User: The target is a DUF2442 domain-containing protein from Pseudomonadota.

Target sequence: MCACSVLADWKLAVTFNDGLSGMVDMCTLVHQDNAGVFKPLRDVAFFESAYLEYGAVTWPNGADISPLAMYKAIKRDGIWQGDDELC

Starting nanobody, numbered sequentially along the chain: QVQLQESGGGLVQAGGSLRLSCAASGSISSYGYMGWYRQAPGKQREFVAISINRYIYYAGSVKGRFTISRDNAKNTVYLQMNSLEPEDTAVYYCNVLANLRQYWGQGTQVTVSA

In silico complex, binder last:
Amino acid sequence: MCACSVLADWKLAVTFNDGLSGMVDMCTLVHQDNAGVFKPLRDVAFFESAYLEYGAVTWPNGADISPLAMYKAIKRDGIWQGDDELC
Amino acid sequence: QVQLQESGGGLVQAGGSLRLSCAASGSISSYGYMGWYRQAPGKQREFVAISINRYIYYAGSVKGRFTISRDNAKNTVYLQMNSLEPEDTAVYYCNVLANLRQYWGQGTQVTVSA
């Protein structure tokens, strides 16, 4: 991907090199009980420190998300998200 | 390249309304998304609203009061701001992803007096 913008409420806007754009909703992922490496993202300032590394959205603790999984979901649905039950 | 020009800012009393415009000009072959951010003095820039593919999303603090819209024939995005509060005082920036690149406007001042 070539662009990433931080929104609010643990959401991102992303754009891929072919021009596909979509929303990434991480709210459920970061707040679920087994969030693992994503648990520090509950801190809004830390979530806002997202950057692109080798075309993947990455956080300073080394957490990242597969750009392919995001691409497939965004192409199908316009959004990559988990279940919305926590948000 | 693409150039953005915001307009419509100004001074308004609390409870009032303003409509911001962001006109895009230049060689535009594609749009990805269009949105608005704002920055109050001494604070970090914060998200306000975005239109991205079929989704529209608002920051919680403005939801129900602000409405983003666009006119594709004019390459213009709008922010209708209703029920304005002093806490909405900021420089408002247009943000557009076009031609696989992000562009930012120079900003327009919105001041809401009590």

Model: Every structure and effect here is predicted, and none rests on a binding measurement.

User: What does Arg54→Tyr + Leu100→Lys do to the nanobody?

Model: Predicted affinity decreases sharply. In CDR2, Tyr54 keeps arginine's hydrogen bond to the backbone of target Asp77 but loses the packing against that residue. In CDR3, Lys100 leaves target Cys2, stays against Asn17, bonds to its backbone and reaches Asp18. Either loss of packing could be responsible.

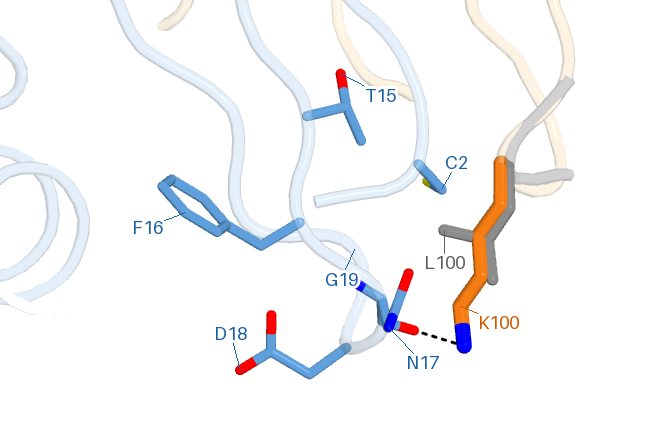
Leu100→Lys near target Cys2, Asn17 and Asp18, with the old side chain gray, the new one orange and target residues blue. In every panel, a dashed line is a polar contact in that particular model; some don't hold up in repeat predictions, and the text doesn't count them.

User: And Tyr33→Leu, in CDR1?

Model: Computed binding goes far down. Leucine still touches target Ala13 but cannot make tyrosine's hydrogen bond to Ser5, and binder Leu100 slips off target Asn17. The cost may come from losing the ring, the hydroxyl or both.

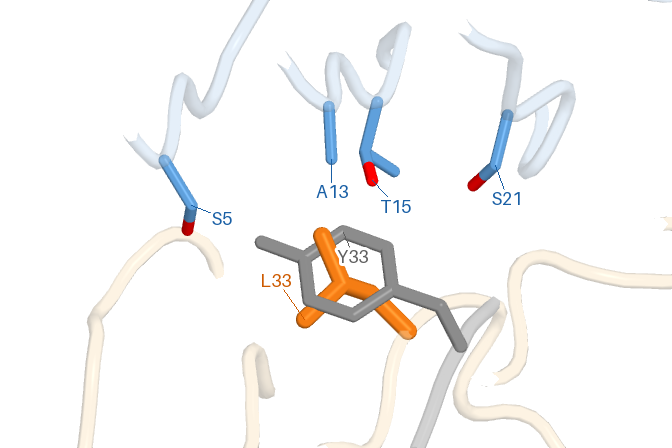
Tyr33→Leu beside target Ser5 and Ala13.

User: How about Gly32→Arg + Tyr55→Phe?

Model: It comes out far behind in the prediction. Gly32 only grazes target Ser21, while Tyr55 rests on target Met23, Gly78 and Ile79 and bonds to the Asp77 backbone. The pair adds charged bulk and removes a hydroxyl, but the model cannot place this design reliably, so the cause stays open.

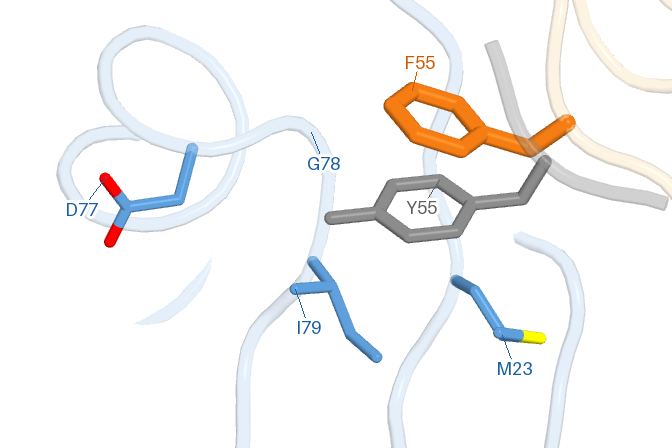
Tyr55→Phe, overlaid on the incumbent's pose, near target Met23, Asp77 and Ile79.

User: Asn53→Thr + Leu100→Tyr?

Model: This design is much less likely to bind, by the model. In the incumbent, Asn53 bonds to the backbone of target Ser21, and Leu100 lies against target Cys2 and Asn17. No dependable structure shows what their replacements do.

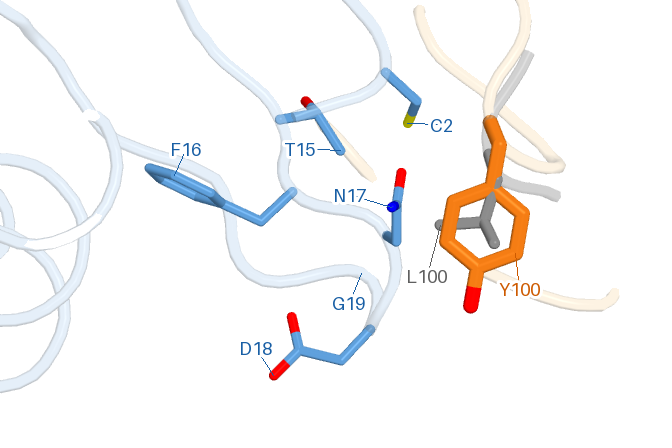
Leu100→Tyr near target Cys2 and Asn17.

User: What happens with Tyr33→Ile + Tyr57→Trp?

Model: Predicted affinity decreases greatly. The mutations remove the tyrosines that hydrogen-bond to target Ser5 and Asp9, the second of which also covers target Lys11 and Met23. The new arrangement is uncertain, and neither mutation can be blamed alone.

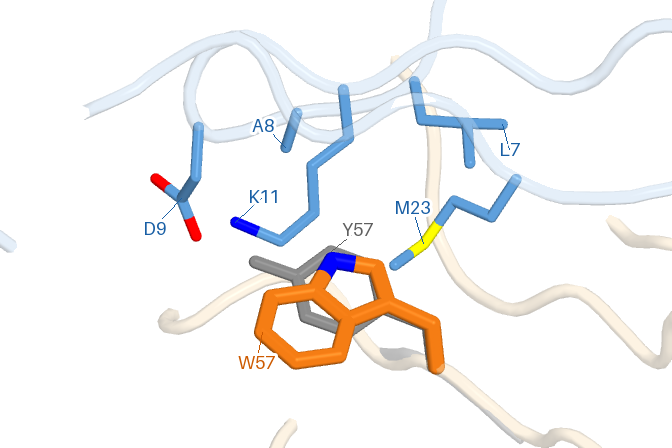
Tyr57→Trp near target Asp9, Lys11 and Met23.

User: And Arg54→Ile + Gln102→Phe?

Model: Computed binding drops steeply. Neither hydrophobic side chain can reproduce the old hydrogen bonds, from Arg54 to the target's Asp77 backbone and from Gln102 to its Ser5. That is only a possible reason, since the complex is not modelled with confidence.

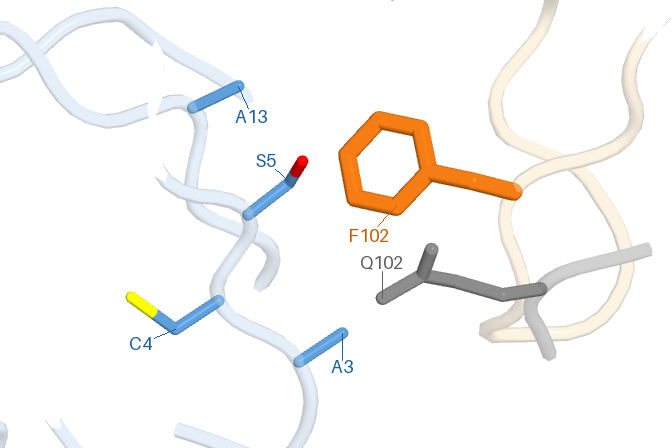
Gln102→Phe near target Ala3, Cys4 and Ser5.

User: What about Arg54→His alone?

Model: It falls far behind in the prediction. Arginine bonds to and leans on target Asp77, whereas histidine finds no lasting contact. Binder Tyr57 and Leu100 also lose packing on target Asp9 and Asn17, respectively. Arginine's long reach may matter, which would fit the tyrosine and isoleucine designs too.

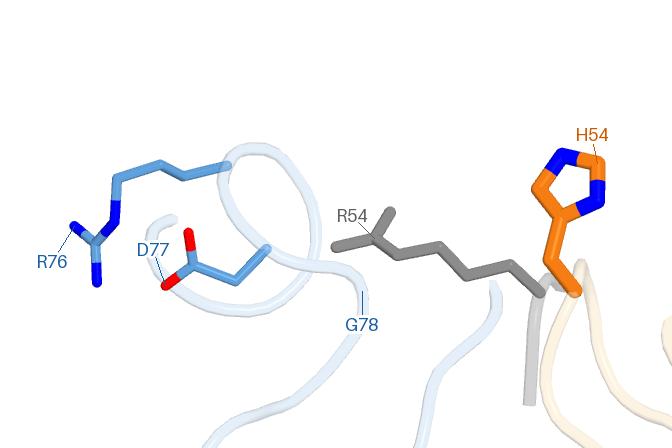
Arg54→His near target Arg76, Asp77 and Gly78.

User: Tyr33→Trp?

Model: Predicted affinity increases greatly, making this the new incumbent. Tryptophan gives up the hydrogen bond to target Ser5 but spreads over the strand residues Ala3, Cys4, Ser5, Ala13 and Val14. Binder Tyr37 now bonds to target Ser5, and binder Gln102 switches from that serine to the Cys4 backbone. These small target side chains seem to leave room for a broad ring, covering a surface that leucine or isoleucine could not.

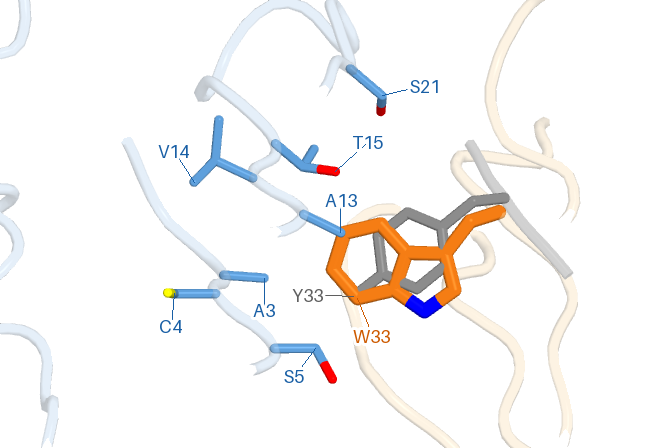
Tyr33→Trp with target Ala3, Cys4, Ser5, Ala13 and Val14.

User: How does Ile52→Asn fare on that background?

Model: Computed binding goes down heavily. Isoleucine's packing on target Ala13, Ser21, Gly22 and Met23 gives way to a hydrogen bond with Ser21. Binder Trp33 also leaves target Ala3, Cys4 and Ser5, gaining contacts with Gly22 and the Val14 backbone. A polar bond apparently cannot replace this hydrophobic support.

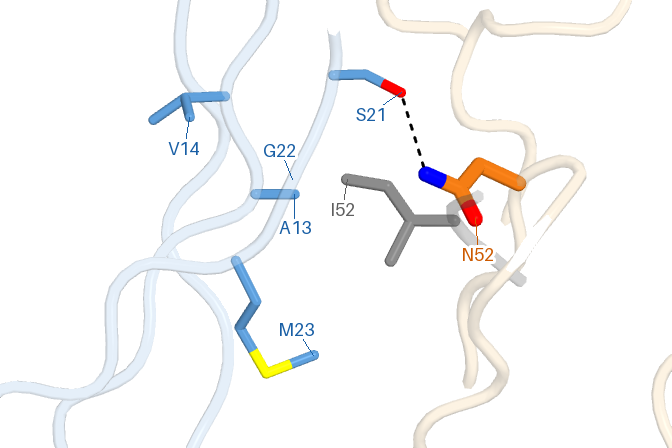
Ile52→Asn near target Ala13, Ser21, Gly22 and Met23.

User: And Tyr57→Asp?

Model: Predicted affinity is about unchanged, so the incumbent stays. Aspartate loses the bond to target Asp9 and the contact with Met23 but forms a salt bridge with Lys11. The charge pairing may offset what the ring supplied.

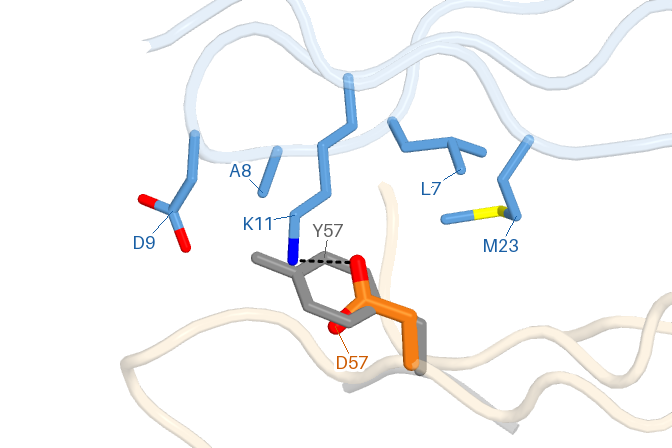
Tyr57→Asp near target Asp9, Lys11 and Met23.

User: What of Tyr55→His + Leu97→Asn?

Model: The pair comes out ahead in the prediction and joins Trp33 in the incumbent. His55 preserves tyrosine's contacts with target Met23, Gly78, Ile79 and the Asp77 backbone. In CDR3, Asn97 trades packing on target Ala3 and Thr15 for a hydrogen bond to Thr15, while binder Asn53 loses a bond to the target's Gly78 backbone. A polar partner plausibly suits threonine, but the credit cannot be divided between the mutations.

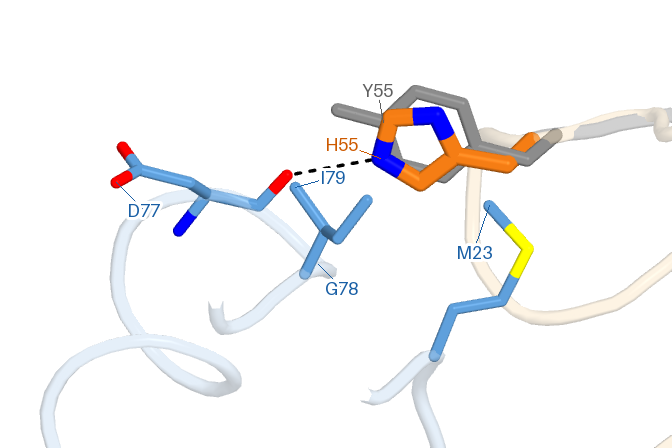
Tyr55→His near target Met23, Asp77, Gly78 and Ile79.

User: Ile50→Leu + Asn97→Ser?

Model: By the model, binding becomes much less likely. Leu50 keeps target Leu7 and adds Ala13, and Ser97 still bonds to target Thr15, so the local contacts explain little. Elsewhere, binder Asn95 gains a bond to target Ser5, but Ile52 loses target Met23 and Arg54 loses target Arg76 and Asp77. CDR2 may be seated less well.

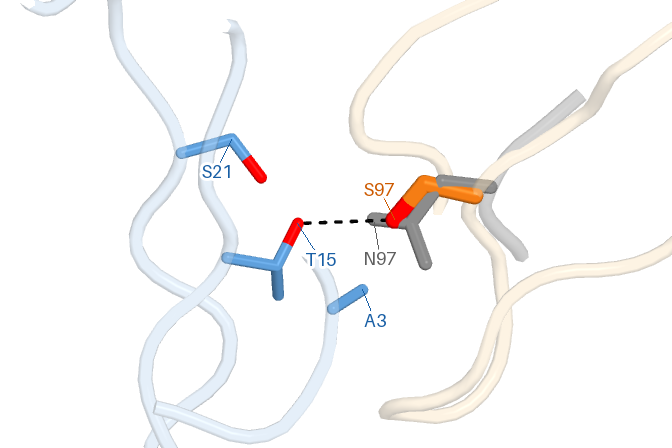
Asn97→Ser near target Ala3, Thr15 and Ser21.

User: How about Tyr57→Asp + Gln102→Val?

Model: Computed binding stays roughly level, and neither mutation is kept. Asp57 again exchanges tyrosine's contacts for a salt bridge to target Lys11. Val102 gives up the bond to the target's Cys4 backbone and just brushes Ala3, suggesting that this bond is dispensable here.

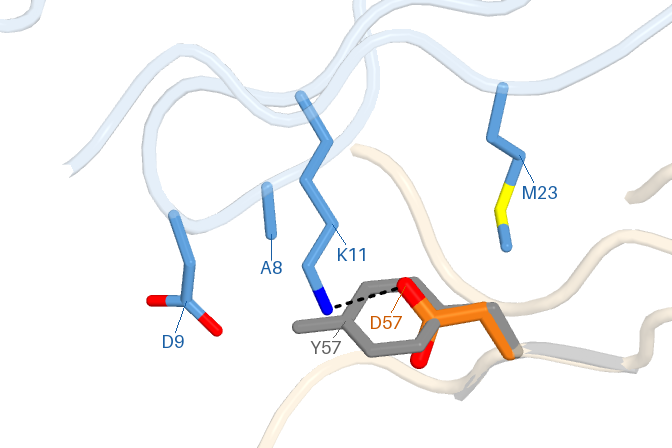
Tyr57→Asp beside target Ala8, Asp9, Lys11 and Met23.

User: And Ile52→Gly?

Model: Predicted affinity decreases sharply. Without a side chain, the position loses its hold on target Ala13 and Ser21 through Met23. The nanobody shifts, breaking the bonds from Tyr37 to target Ser5 and from Asn53 to target Ser21. As with asparagine, the result suggests that isoleucine's nonpolar bulk steadies its neighbours.

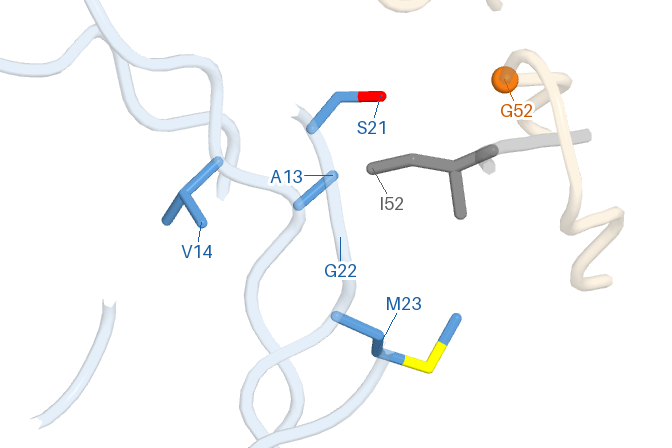
Ile52→Gly near target Ala13, Ser21, Gly22 and Met23.

User: What does Asn53→Ile do?

Model: It lands far behind the incumbent in the prediction. Isoleucine touches target Ser21 but has no amide to bond with its backbone. That hydrogen bond probably matters more than contact alone.

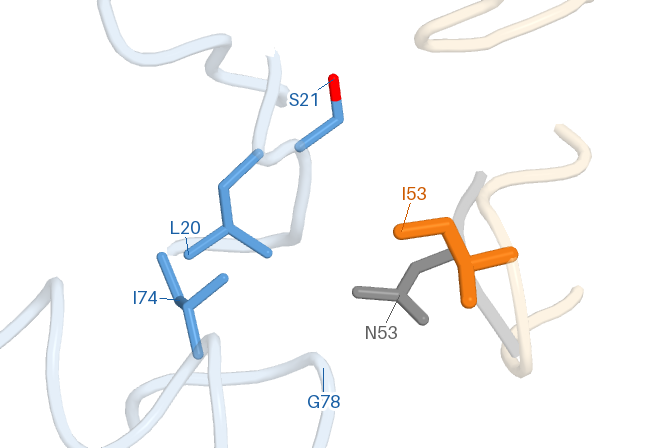
Asn53→Ile near target Leu20, Ser21 and Gly78.

User: Ile50→Asn + Leu100→Ile?

Model: Computed binding goes down a long way. The pair makes the partner of target Leu7 polar and changes the branching of the side chain beside target Cys2 and Asn17. Either could disturb packing, but there is no trustworthy pose to tell.

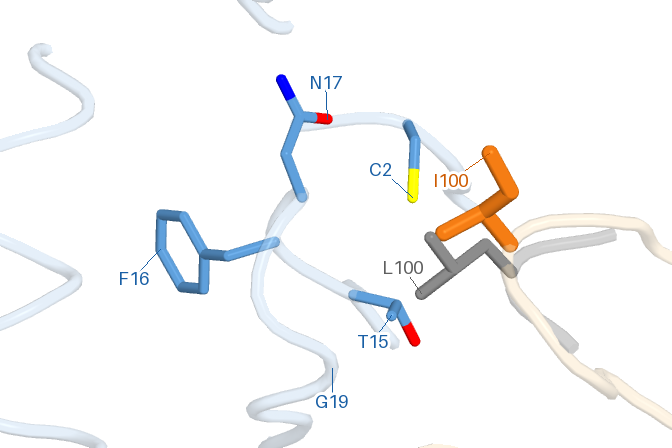
Leu100→Ile, overlaid on the incumbent's pose, near target Cys2 and Asn17.

User: And Tyr57→Asn + Asn97→His?

Model: This design is far less likely to bind, by the model. Asn57 leaves target Asp9, Lys11 and Met23 for Leu7 and the Ala8 backbone, while binder Lys63 pairs with target Asp9. His97 keeps the bond to target Thr15 and adds packing there and on Ala3. However, binder Trp33 loses target Ala3 and Cys4, and Tyr37 loses its bond to the target's Val6 backbone. Histidine may crowd the tryptophan, and asparagine lacks aspartate's compensating charge, but neither effect is isolated.

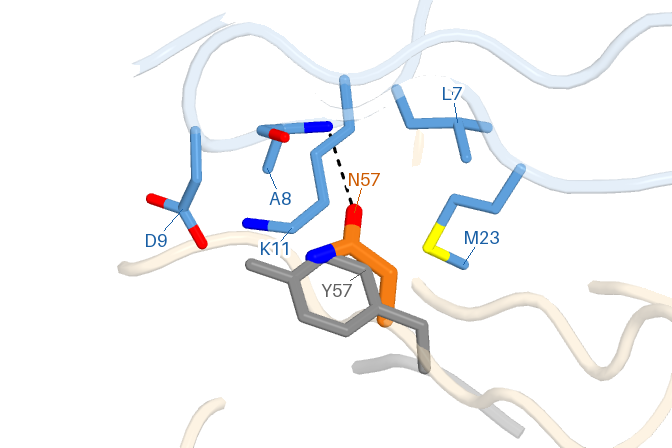
Tyr57→Asn near target Leu7, Ala8, Asp9 and Lys11.

User: Which design is best overall?

Model: The one carrying Tyr33→Trp + Tyr55→His + Leu97→Asn. Its predicted affinity is far above that of the starting nanobody, and its interface is modelled with confidence.

Its sequence: QVQLQESGGGLVQAGGSLRLSCAASGSISSYGWMGWYRQAPGKQREFVAISINRHIYYAGSVKGRFTISRDNAKNTVYLQMNSLEPEDTAVYYCNVNANLRQYWGQGTQVTVSA

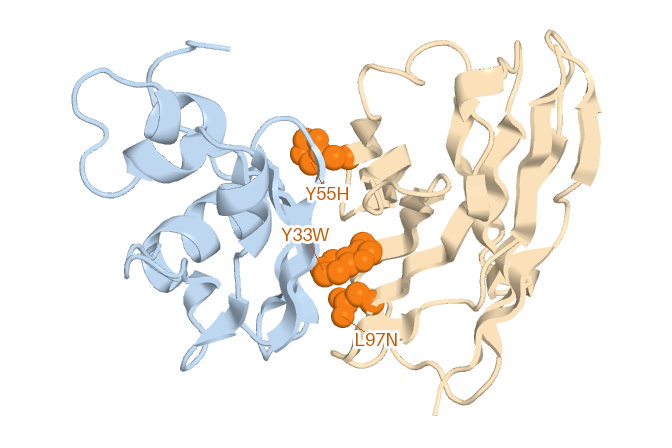
The whole complex, with the target pale blue, the binder pale orange and the side chains that differ from the start as orange spheres.

User: What does this target want from a binder?

Model: The predictions favor broad coverage of the target's strands, with tryptophan at binder position 33 over target Ala3 to Ser5, Ala13 and Val14, and hydrophobic Ile52 against target Ala13 and Ser21 to Met23. Binder Phe47 and Ile50 cover target Leu7, and framework Tyr37 bonds to target Ser5 and Val6, though none of these three is varied alone.

Around that core, they favor hydrogen bonds to the target's backbone, from Asn53 to Ser21, from the long Arg54 to Arg76 and from the His55 ring to Asp77. Asn97, which bonds to target Thr15, is favored together with His55. There is some freedom at binder position 57, where aspartate matches tyrosine, and at 102, where valine is tolerated alongside that aspartate.

They argue against a smaller aliphatic residue at 33, a polar or absent side chain at 52, a nonpolar one at 53 and replacing Arg54. Every design that changes Ile50 or Leu100 also falls behind in the prediction, though each carries a second mutation.